The target was a phage tail terminator protein from Alteromonadales, or possibly one domain of it. Its site combined a stretch of helix and loop with a largely hydrophobic face formed by strands. The binder was a 73-residue minibinder. Nothing here was measured: all structures and outcomes were computed.

Target sequence: MNYLALGELLISRLTDITEFIDVLSGEQLSKVTEENLSTPAAHVVYLGDAIDKTAQGGVISKIKQRWMVVIAVQTFDSRDAQQEAGELMGKVFEQLQGWKPAPEFTNLHRESAGTPPLYKNGYGYFPLLFTTHMTIKGKRT

Starting binder sequence: SQEEEDMELLKQARFALLFISLAVSIVPAEAFFERNMAEVRKIKSKIKNPEKRRKVDEEIAKVRAEYEYNASQ

The starting design, which served as the first lead, laid helix 1 across the site. Mutations always refer to the binder.

## Variant 1: F19N

F19N diminished predicted binding. In helix 1, F19 had packed against target L29, H43, V70 and Y125, whereas asparagine only grazed L29, H43 and M68. The small amide probably left this hydrophobic patch underfilled, and a new hydrogen bond from binder E8 to target N36 did not compensate.

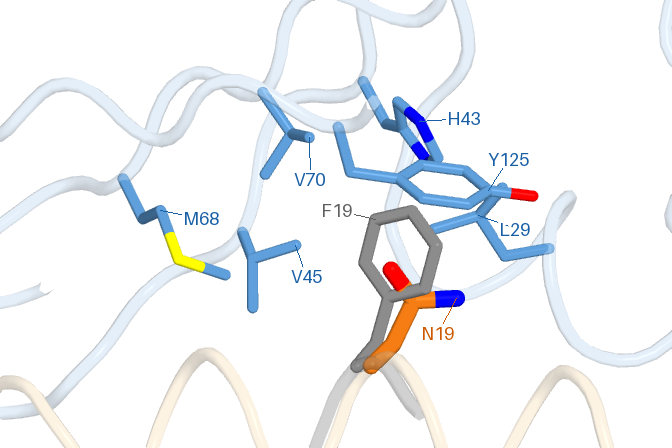
F19N near target L29, H43, V70 and Y125, with the old side chain gray, the new one orange and target residues blue. Here and below, any dashes link polar atoms that lie close in one sampled model; a bond that most other predictions lack is treated as absent in the text.

## Variant 2: I26D

Introduced into the binder, I26D gave a severely compromised predicted affinity. At the end of helix 1, I26 had nestled among target L47, M68, A113, T115 and L129. The variant could not be placed reliably on the target, plausibly because burying a carboxylate in such nonpolar surroundings is costly.

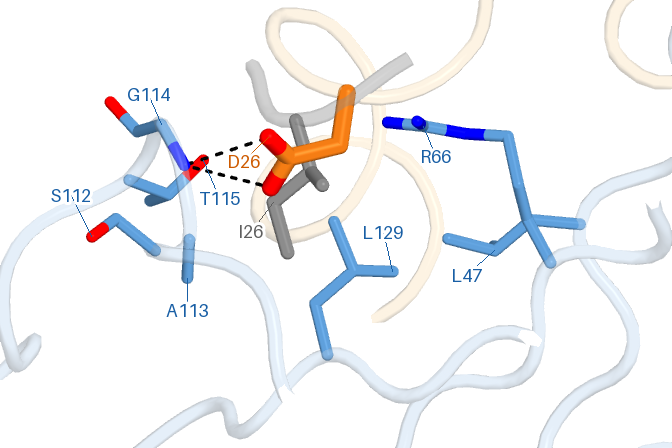
I26D with target L47, A113, T115 and L129.

## Variant 3: L18E

With L18E, the binder appeared in the model to bind much less tightly. L18, in helix 1, had rested on target L118 and Y125. Glutamate yielded no dependable bound structure, suggesting that this patch needed a nonpolar partner.

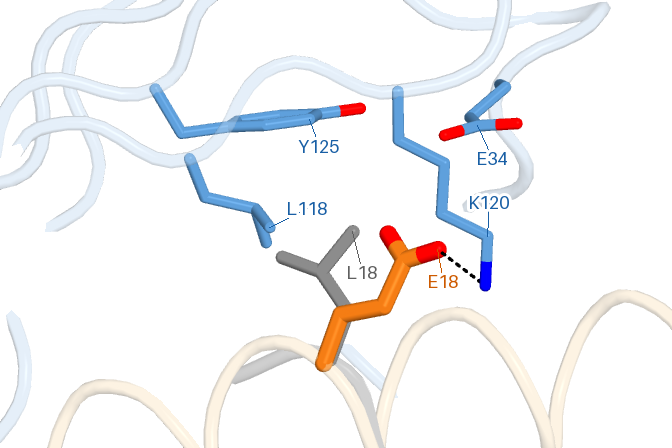
L18E with target L118, K120 and Y125.

## Variant 4: F15P

Predicted binding was weakened by F15P. The helix 1 phenylalanine had spanned target L29, V32, T33, E34, L37, H43 and Y125, of which proline kept only V32, T33 and E34. Losing the ring probably mattered, and proline may also have strained the helix.

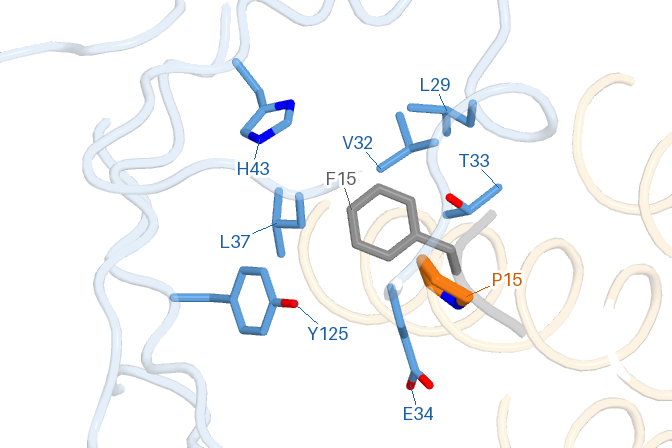
F15P with target L29, V32, H43 and Y125.

## Variant 5: F32L

F32L gave a computed affinity that was essentially conserved, and the lead was unchanged. In helix 2, F32 had covered target V45 and L47. Leucine retained only L47, and binder V27 lost target R66, so these contacts seemed dispensable.

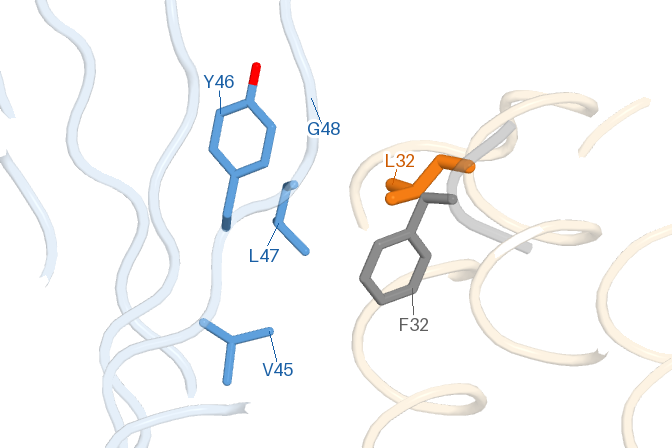
F32L with target V45 and L47.

## Variant 6: L22I

With L22I, the binder was predicted to bind about as tightly, and the mutation was not kept. L22, in helix 1, had contacted target V70 and L118. Isoleucine gave up V70 but added M68, Y125 and P127, apparently an even exchange of hydrophobic packing.

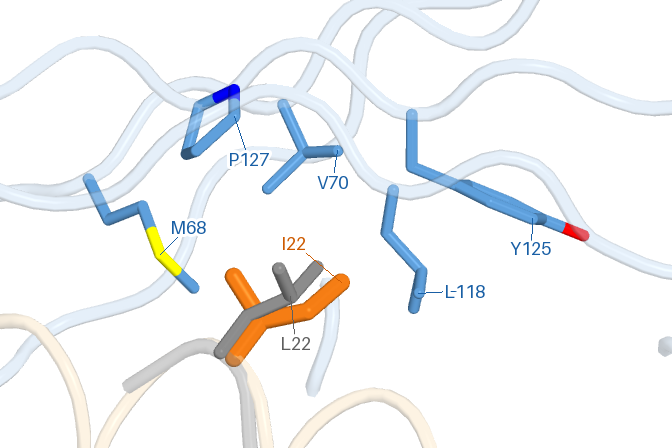
L22I with target M68, V70, L118, Y125 and P127.

## Variant 7: A23I

A23I greatly diminished modelled binding. A23, in helix 1, had lain just within reach of target L47 and M68, and isoleucine only brushed these and V70. Despite some new packing nearby, binder F15 lost target H43, F19 lost Y125 and S25 lost T115. The larger side chain may have displaced the helix.

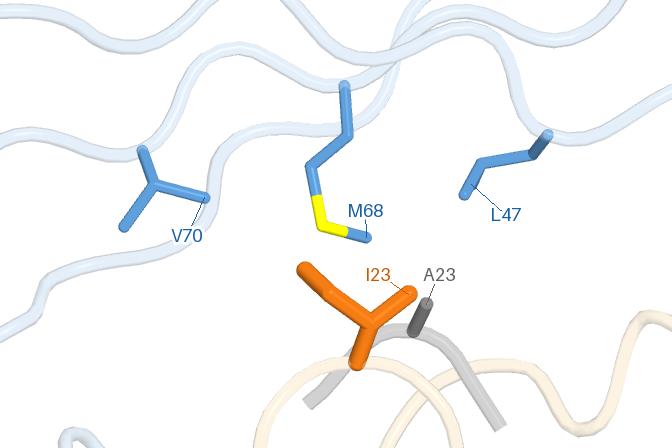
A23I with target L47, M68 and V70.

## Variant 8: V27T+F32A

Introduced together, V27T+F32A compromised the predicted affinity. In the loop after helix 1, threonine preserved valine's contacts with target L47 and R66, while A32 lost V45 and scarcely reached L47. Either the added polarity or the truncation could have been responsible.

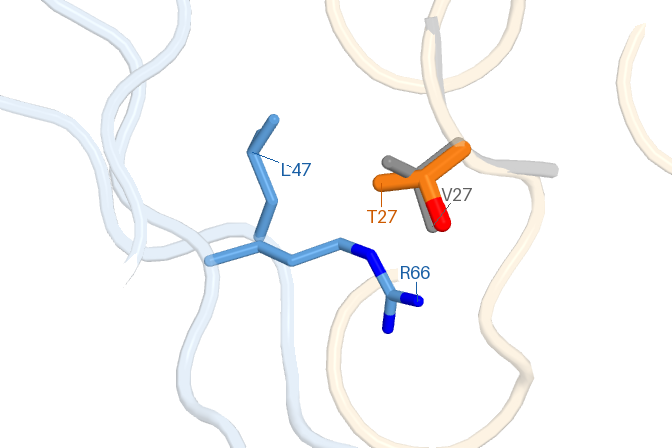
V27T with target L47 and R66.

## Variant 9: F32Q

With F32Q, the modelled binder appeared to hold the target about as tightly, and the lead stood. Glutamine traded target V45 for Y46 and G48 while keeping L47. Binder S25 and the I26 backbone gained hydrogen bonds to target T115 and R66, respectively, as some packing was lost elsewhere. Position 32 evidently did not require a ring.

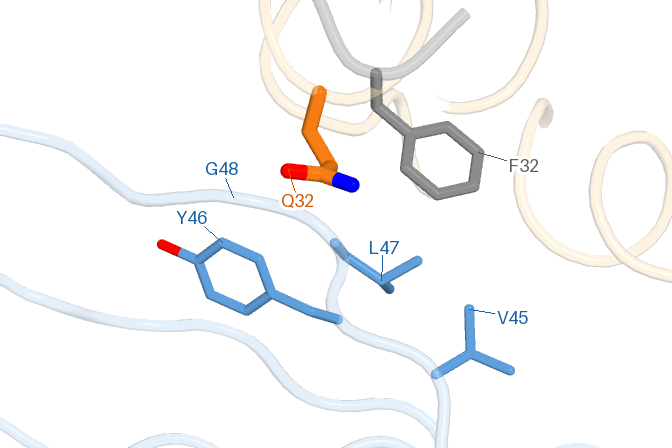
F32Q with target V45, Y46, L47 and G48.

## Variant 10: Q12R

Predicted binding was enhanced by Q12R, and this variant became the current lead. Q12, in helix 1, had leaned on target S30 and T33. Arginine retained T33 and hydrogen-bonded to the S30 backbone. Its long side chain and donor-rich tip suit a backbone carbonyl, which probably explained the gain.

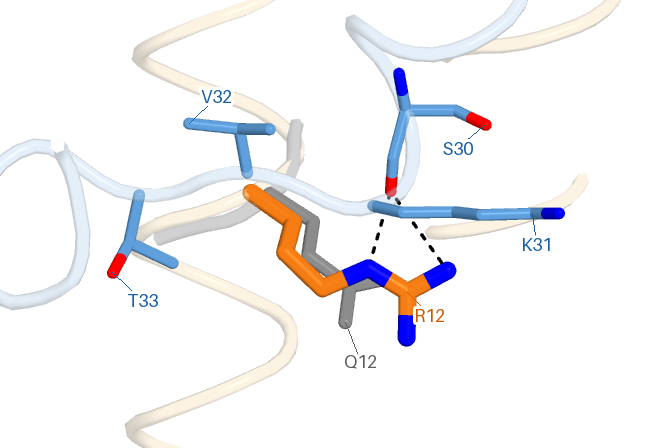
Q12R with target S30 and T33.

## Variant 11: I43S

Added to the current lead, I43S left the computed affinity about the same and was not retained. I43, in helix 2, had touched target S30, whereas serine made no persistent contact. Binder L18 also lost a contact with target K120. Neither interaction appeared essential.

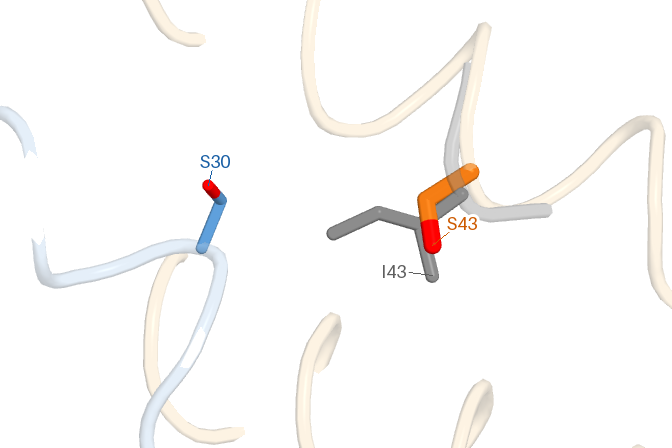
I43S with target S30.

## Variant 12: F15A+L18R

With F15A+L18R, the binder was predicted to bind far less tightly. F15 had covered the patch around target L29, V32 and H43, and L18 had met L118, K120 and Y125. No reliable complex emerged. Removing the ring and placing a positive charge near target K120 were both plausible causes, but could not be separated.

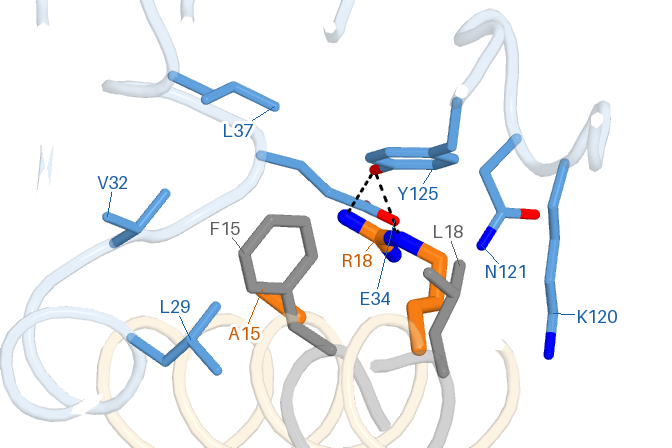
F15A+L18R with target L29, V32, K120 and Y125.

## Variant 13: A16I+A29D

A16I+A29D enhanced predicted binding, and both mutations joined R12 in the current lead. In helix 1, A16 had lacked a stable contact, whereas isoleucine packed against target L29 and S30. In the binder's loop, A29 had skimmed target L47, and aspartate lightly met L47, G48 and D49. Binder E39 gained target S30, while F15 lost T33 and L37. The new hydrophobic packing offered a likely explanation, but neither mutation was tested alone.

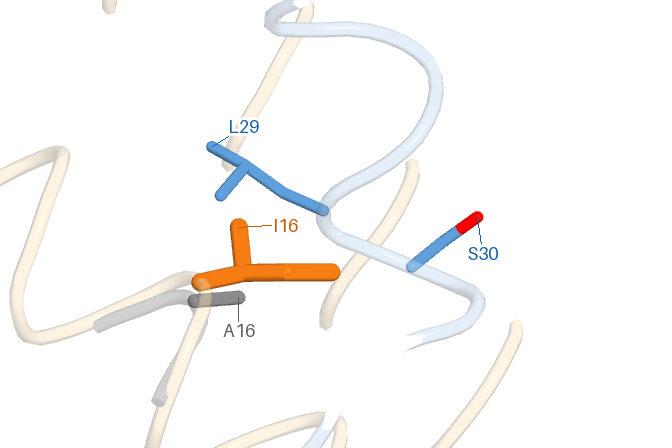
A16I with target L29 and S30.

## Variant 14: A23E

A23E gave a sharply reduced predicted affinity. Alanine had sat close to target L47 and M68, and with glutamate no trustworthy binding arrangement was found. Together with A23I, this suggested too little room for a larger residue, with charge a possible further penalty.

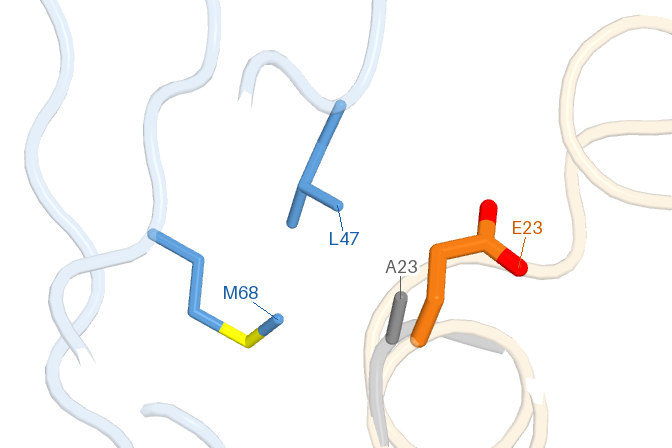
A23E with target L47 and M68.

## Variant 15: R35W

With R35W, the binder appeared less tightly bound in the prediction. R35, in helix 2, had made only glancing contact with target Y46, and tryptophan made no lasting contact. So small a change in contacts did not explain the decline.

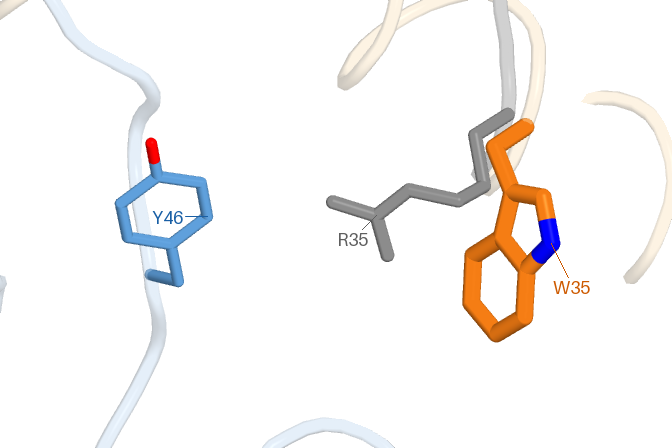
R35W with target Y46.

## Variant 16: R12D

Modelled binding was greatly diminished by R12D. Aspartate, short and unable to donate arginine's hydrogen bond to the target S30 backbone, only grazed S30, V32 and T33. Like charges also drew close, binder E8 to target E35 and binder R14 to target K120, possibly adding repulsion.

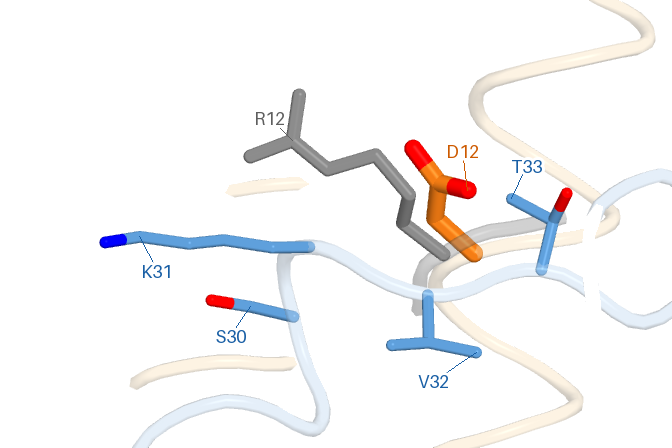
R12D with target S30, V32 and T33.

## Variant 17: F15Y

Introduced into the current lead, F15Y improved the predicted affinity and was kept. Tyrosine preserved the ring's packing on target L29, V32, E34, H43 and Y125 and added a hydrogen bond to H43. Binder F19 gained target V45, while I26 lost P127. The hydroxyl probably helped by engaging the histidine without sacrificing aromatic bulk.

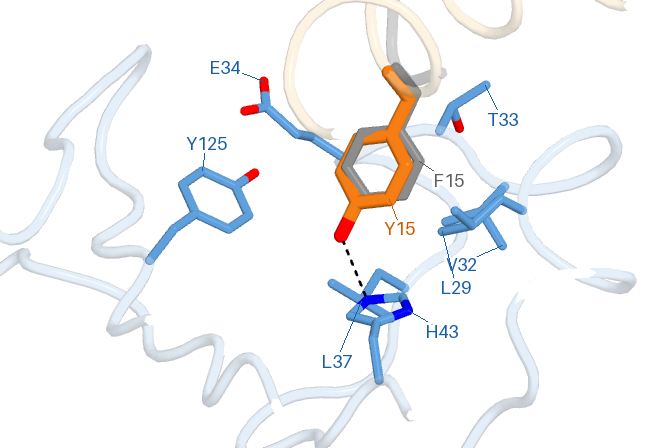
F15Y with target L29, V32, E34, H43 and Y125.

## Final design and target preferences

The best design overall carried Q12R+F15Y+A16I+A29D. It was predicted to bind far better than the starting design, through a confidently modelled interface.

Final binder sequence: SQEEEDMELLKRARYILLFISLAVSIVPDEAFFERNMAEVRKIKSKIKNPEKRRKVDEEIAKVRAEYEYNASQ

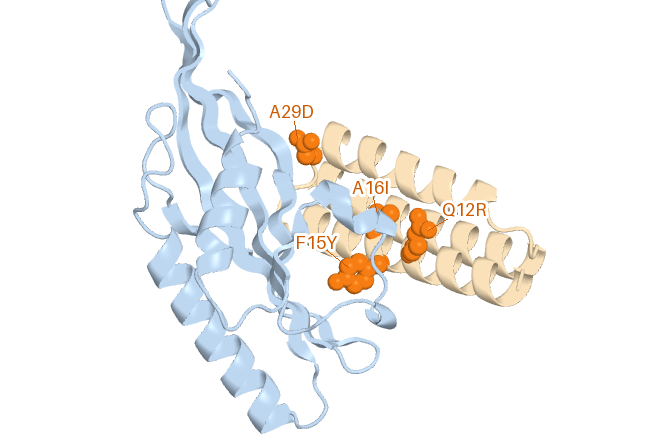
The final complex, with the target pale blue, the binder pale orange and side chains that differ from the start shown as orange spheres.

The predictions favored a hydrophobic face on binder helix 1: an aromatic ring at 15, preferably tyrosine to pair with target H43, and bulky nonpolar residues at 18, 19 and 26. Position 22 accepted leucine or isoleucine, while 23 fared best as the small alanine. At the polar edge, arginine was preferred at 12, reaching the target S30 backbone, and binder K11 formed a modelled salt bridge with target E35. Isoleucine at 16 and aspartate at 29 were supported only as a pair.

Helix 2 was more permissive, tolerating leucine or glutamine at 32 and serine at 43, though tryptophan at 35 and the V27T+F32A pair were unfavorable. Above all, the predictions argued against acidic residues at 12, 18, 23 and 26, added bulk at 23, and replacing the rings at 15 and 19 with small side chains.